# Shaping a minibinder for an arthropod DDE Tnp4 protein

A phenylalanine on one of the target's helices meets both helices of the starting binder, which lays aromatic, methionine and glutamate side chains against it. The target is a DDE Tnp4 domain-containing protein from arthropods, and the minibinder has 68 residues. Every structure and outcome here is computed, and none has been tested experimentally.

Target sequence: MQKIKQIRNEFFINTSFPGVVGCIDCTHIAIVPPNNQNAEIPEYIYVNRKGYHSLNVQLICDSKLYILSVNAKFPGSTADSHIWNSTTDIKNILEELYRREYKGIYLLGDSGYALRPWLLTPYSETTTNEEEKYNKMQMSTRSIIERCNGVLKARFS

Starting binder: QRFKELNLSGLDKKDVEYFREMMEMYEIVLKALRKKGASPEEIEEMYKEFQEQLEEFVEFLKKKRKKR

Backbone model:
Amino acid sequence: MQKIKQIRNEFFINTSFPGVVGCIDCTHIAIVPPNNQNAEIPEYIYVNRKGYHSLNVQLICDSKLYILSVNAKFPGSTADSHIWNSTTDIKNILEELYRREYKGIYLLGDSGYALRPWLLTPYSETTTNEEEKYNKMQMSTRSIIERCNGVLKARFS
Amino acid sequence: QRFKELNLSGLDKKDVEYFREMMEMYEIVLKALRKKGASPEEIEEMYKEFQEQLEEFVEFLKKKRKKR
């Protein structure tokens, strides 16, 4: 709880987006196709929409580029929403905090996630200056996760 | 308009600007949640939570000032 409030305050200082405790994204890490002779899981589940073999890796990071969570257990055919729905540790913490009394803390994700009080997403289309400002702040704040993705991918290259 | 006024005495100009920026962004977040289907009850609860977070932020800024 004390750590969560610190992360939230640091996000605001760094990005002007209040209430944020992390940015979430999924990224594909290319792999050598697995040899499935003894595996229960077929090779084709690792093939993503772009036609190459990958893992679909969920990453959550804070405003200082620290990785709060990584889940690299899903094959490249797996949808981002499925990985998030199967997430237990950080998702359960955020849902419980929301239920109790710590409303107004959330992750930021792209439009591929379902909107929840604990996971905010950008507008798909904007019609007012306020909506444009919201989407700009979403994009600016989420640039943090793009940098974390780059660090992660450099480690696997 | 919906946030209660807070005592900002003792804060410098930059700290008051941080506070106002935080308030403005909370209003923008609340409008986004409302447009995406949050109920009036959820919005009122979020105002209460954001009010508490604004109060905590003022105390954080005052504490940072004392350490100088």

Each candidate changes the running best, initially the starting binder, and is compared with it.

## 1. Q53I

Q: If the Q53I variant were made, would it be expected to lose grip on the target?

A: Yes, its predicted grip loosens. Q53, on the binder's second helix, rests against target R8 and hydrogen-bonds to the backbone of K103 and G104. Isoleucine's side chain cannot make those bonds, which may be why no reliable bound structure emerges. Q53 stays.

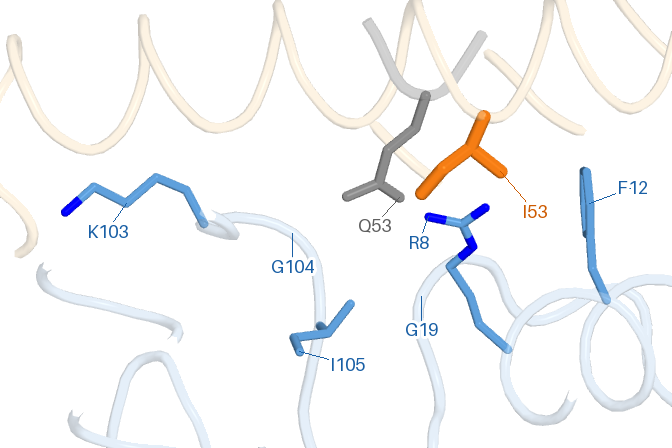
Q53I near target R8, K103 and G104, with the old side chain gray, the new one orange and target residues blue. Each close-up shows one of several predicted models, with close polar atoms joined by dashes; a bond that most other predictions lack is treated as absent in the text.

## 2. E21T

Q: Is E21T likely to strengthen binding?

A: Yes, the prediction improves. On the binder's first helix, E21 touches target F12 and S16, hydrogen-bonding to the serine. Threonine keeps only the F12 contact, so a small, uncharged neighbor may suit that ring better. E21T joins the running best.

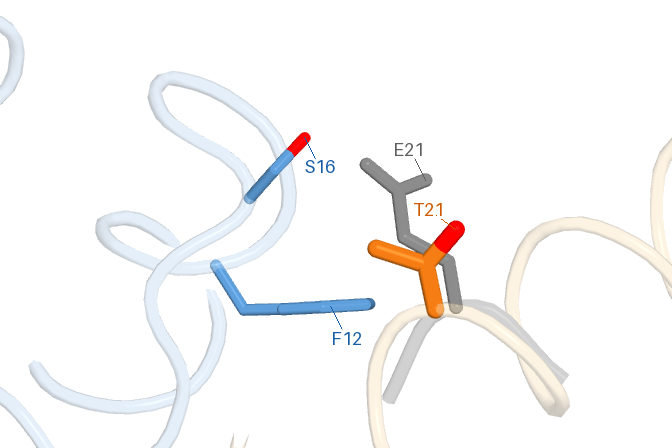
E21T beside target F12 and S16.

## 3. K35Q

Q: What happens to predicted affinity when K35Q is introduced into the binder?

A: It holds about steady. This first-helix position trades a salt bridge with target E131 for a hydrogen bond to Y123, apparently an even exchange. The running best keeps K35.

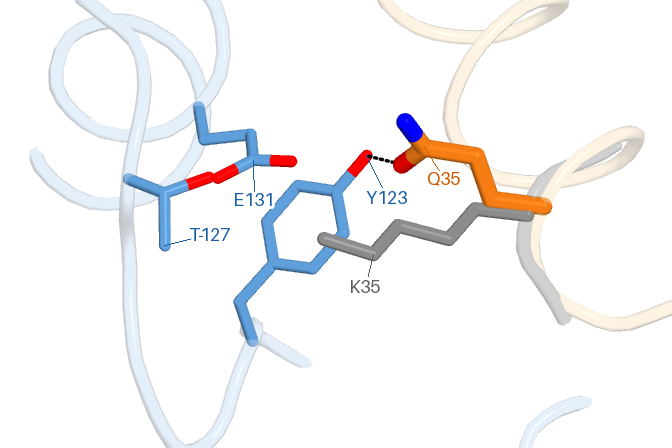
K35Q with target Y123, T127 and E131.

## 4. F50Y

Q: Would F50Y loosen the modelled grip?

A: Yes, it would. F50, on the second helix, lies against target G104 and Y106, while tyrosine touches only G104. Binder F57 and F60 pick up target N9 and I13, but these gains do not seem to offset losing Y106. The change is dropped.

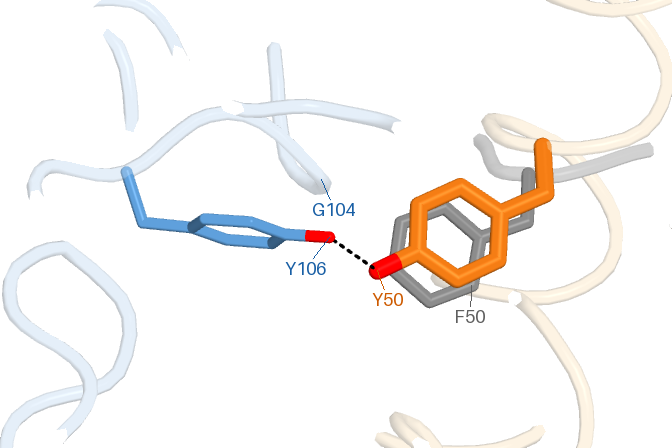
F50Y next to target G104 and Y106.

## 5. A32E

Q: Is A32E predicted to strengthen binding?

A: No, it probably weakens it greatly. A32, on the first helix, nestles against target Y123 and Y134, and with glutamate the binder finds no dependable placement. A negative charge may be unwelcome among these rings, not far from target E130 and E131. The change is discarded.

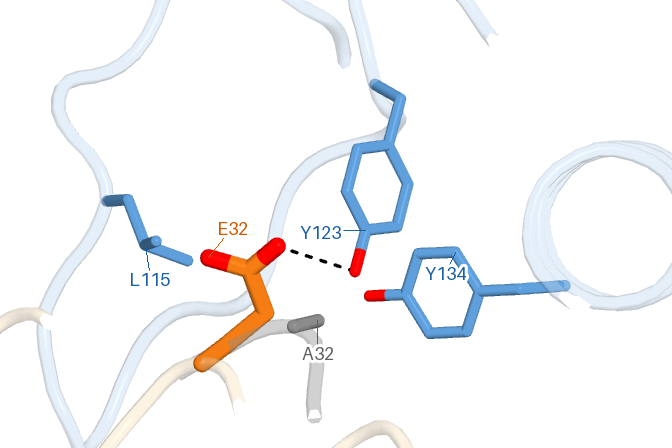
A32E among target L115, Y123 and Y134.

## 6. A32R

Q: How does computed affinity respond to A32R?

A: It rises. Arginine keeps alanine's contacts with target Y123 and Y134, reaches L115, and hydrogen-bonds to T121 and to the backbone of T121 and P122. Its long stem can lie along the rings while its tip donates bonds to the loop, which plausibly explains the gain. A32R is carried forward.

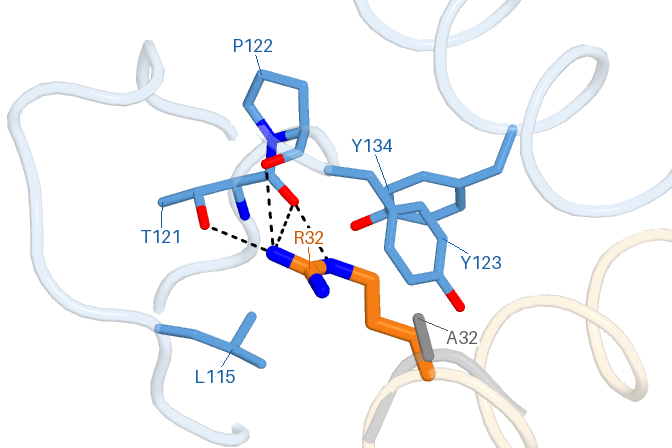
A32R with target L115, T121, P122, Y123 and Y134.

## 7. F50E

Q: Would a binder carrying F50E be expected to lose grip?

A: Yes, its predicted grip loosens sharply. Phenylalanine's contacts with target G104 and Y106 give way to a complex too uncertain to interpret. Perhaps a carboxylate is costly to bury here. F50 remains.

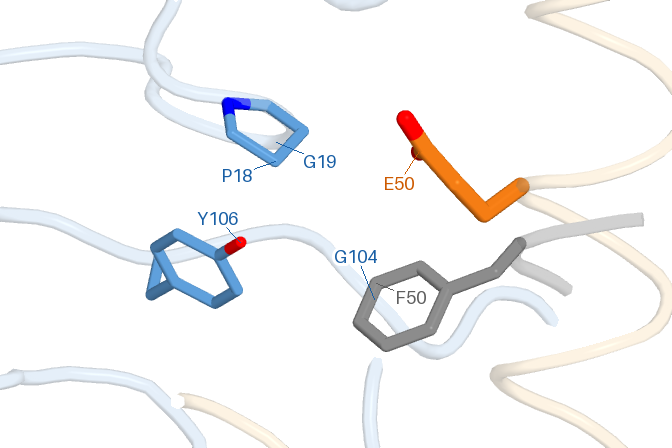
F50E near target P18, G104 and Y106.

## 8. M46T

Q: Is M46T likely to improve binding?

A: No, it probably weakens it. From the second helix, M46 leans on target K103, which the shorter threonine only grazes. Binder E56 also stops packing against target K5. Reach seems to matter, and M46 is retained.

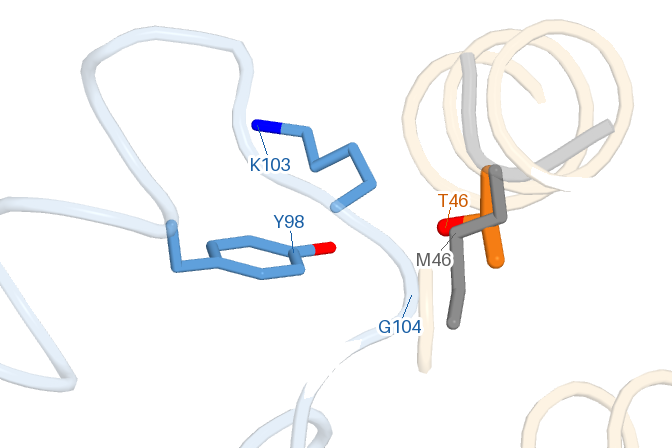
M46T facing target Y98, K103 and G104.

## 9. V29I

Q: What does V29I do to predicted affinity?

A: Affinity falls. V29, on the first helix, sits among target F17, Y106 and L120. Isoleucine exchanges Y106 for Y134, while binder R32 loses Y134 and K35 loses its salt bridge to E131. In this setting the extra carbon may unsettle the neighbors, despite new contacts from binder Y18 and M25. V29 stays.

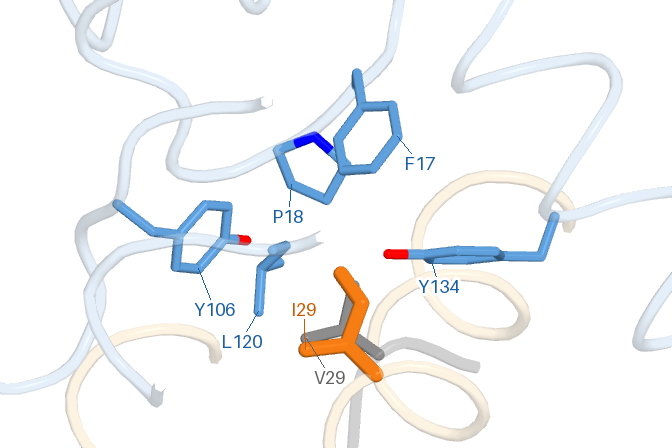
V29I amid target F17, Y106, L120 and Y134.

## 10. V29F

Q: If the V29F variant were made, would its modelled grip slacken?

A: Yes, it would. The ring keeps target Y106 and L120 and reaches L115 and P117, but leaves F17. The binder shifts, pulling its Y18 and M22 off target F12 and its M25 off P18. Phenylalanine appears too bulky for this spot and is not kept.

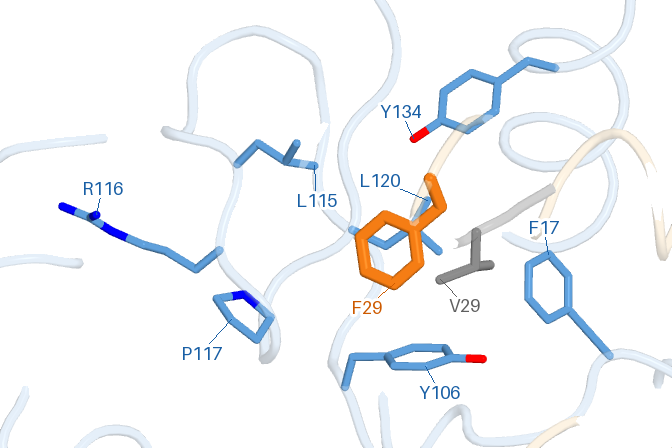
V29F with target F17, Y106, L115, P117 and L120.

## 11. L33K

Q: Is L33K expected to strengthen binding?

A: No, it probably weakens it severely. L33, on the first helix, contacts target P117. Lysine hydrogen-bonds to that proline's backbone and touches L120, but binder V29 loses L120 and M46 loses K103. A charge likely fits poorly in this oily patch, and L33 remains.

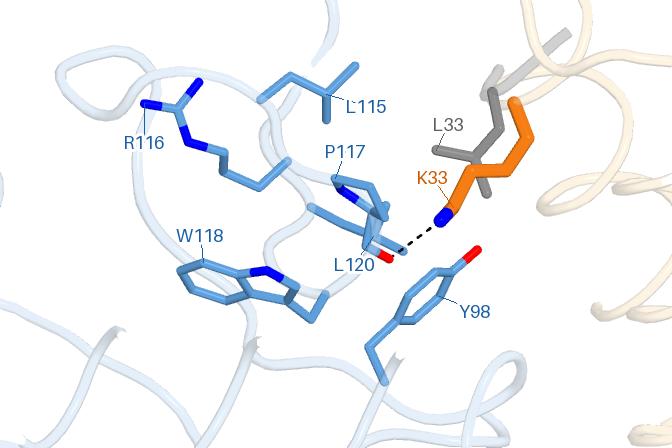
L33K beside target L115, P117 and L120.

## 12. I28L

Q: What happens to computed affinity when I28L is introduced?

A: It rises. Leucine preserves this first-helix position's contacts with target K133 and Y134 and adds E130, while binder E24 now packs against K133. Branching farther from the backbone may fit the target's helix better. I28L enters the running best.

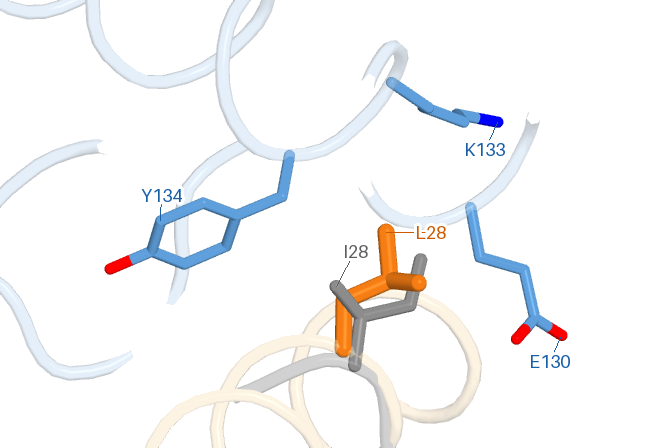
I28L against target E130, K133 and Y134.

## 13. E49A

Q: Would E49A cost the binder any predicted grip?

A: No, its grip stays about the same. E49, on the second helix, touches target Y102 and K103, and alanine keeps only K103. Binder E24 and Q53 also shed some packing, so these contacts seem to contribute little. The running best keeps E49.

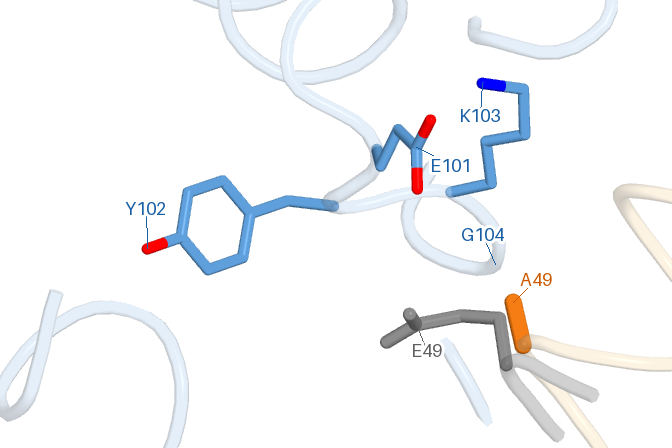
E49A near target Y102 and K103.

## 14. V29I/L33F/F50K

Q: Is V29I/L33F/F50K likely to strengthen binding?

A: Yes, the prediction is better. I29 holds target F17, Y106 and L120, as valine does. Where L33 now touches only target L115, F33 spreads across Y106, L115, R116, P117 and L120. K50 gives up G104 but both packs against Y106 and hydrogen-bonds to it.

The broader packing is a plausible cause, yet no single change can take credit. V29I alone does worse on an earlier design, so its surroundings appear to matter. All three changes are carried forward.

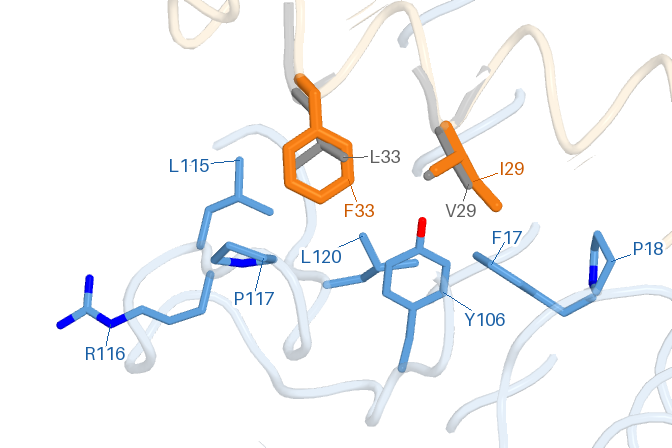
L33F and V29I with target F17, Y106, L115, P117 and L120.

## 15. M22Q/I29A/F33Y

Q: How does predicted affinity respond to M22Q/I29A/F33Y?

A: It falls steeply, and no trustworthy binding arrangement remains. Glutamine puts an amide where first-helix M22 meets target F12 and P18, alanine withdraws bulk from F17, Y106 and L120, and tyrosine brings a hydroxyl to the patch around P117. Each could erode nonpolar packing, but their effects cannot be separated. None is kept.

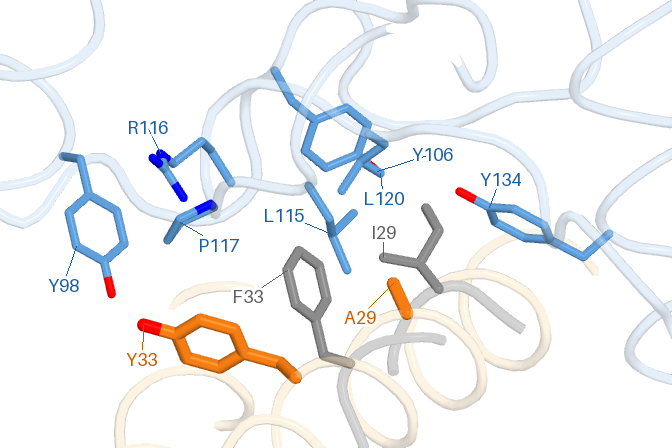
F33Y and I29A near target F17, Y106, L115, P117 and L120.

## 16. Y26D

Q: Would the Y26D variant be expected to lose grip?

A: Yes, its modelled grip loosens. Both side chains touch target P18 from the first helix, but a small, charged aspartate probably covers proline less well than an aromatic ring. Farther along, binder R32 loses a backbone hydrogen bond to target Y123, and K35 stops packing against it. Y26 stays.

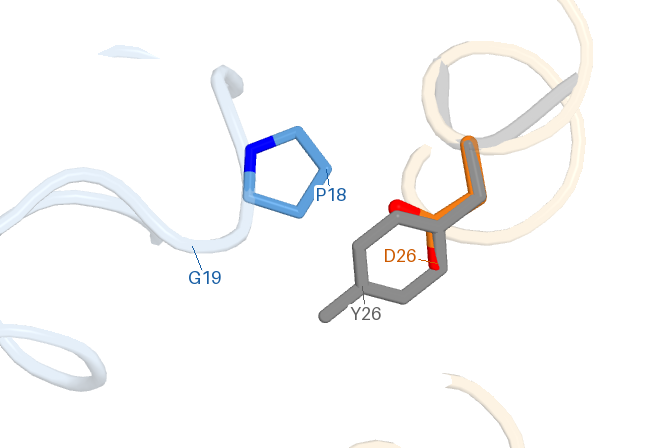
Y26D beside target P18 and G19.

## The overall best

Candidate 14 is the best design, differing from the start by E21T/I28L/V29I/A32R/L33F/F50K. Its predicted binding is far better than the starting binder's, and its interface is modelled with confidence.

Final binder: QRFKELNLSGLDKKDVEYFRTMMEMYELILKRFRKKGASPEEIEEMYKEKQEQLEEFVEFLKKKRKKR

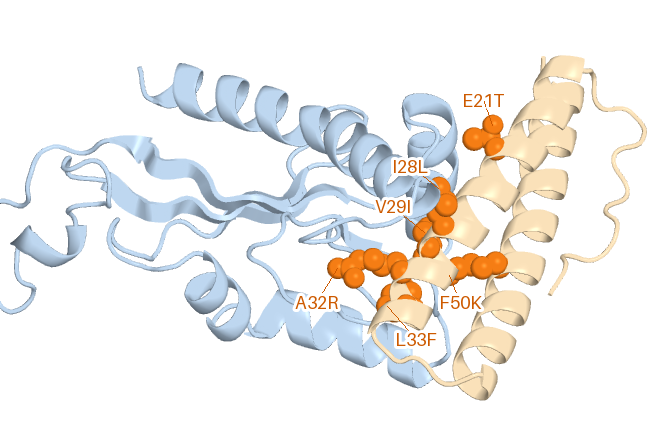
The final complex, with the target pale blue, the binder pale orange and side chains that differ from the start as orange spheres.

## What this target wants

The predictions favor a nonpolar face on the binder's first helix. Y18, T21, M22, M25 and Y26 cover the target's F12–P18 stretch, helped by F57 and F60 from the second helix. Leucine at 28 fits the target helix around Y134. A medium, branched side chain at 29 and phenylalanine at 33 cover target Y106 and L120, though I29 and F33 are supported only together with K50.

Polar groups are favored where they find partners: arginine at binder position 32 for the target's T121–Y123 loop, and glutamine at 53 for the backbone of K103 and G104. Position 50 does best with a side chain that keeps touching target Y106, and 46 with one long enough to reach K103. Positions 35 and 49 tolerate the substitutions tried.

The predictions argue against acidic residues at binder positions 26, 32 and 50, lysine at 33, phenylalanine at 29, tyrosine at 50, isoleucine at 53, and making the nonpolar core smaller and more polar at once.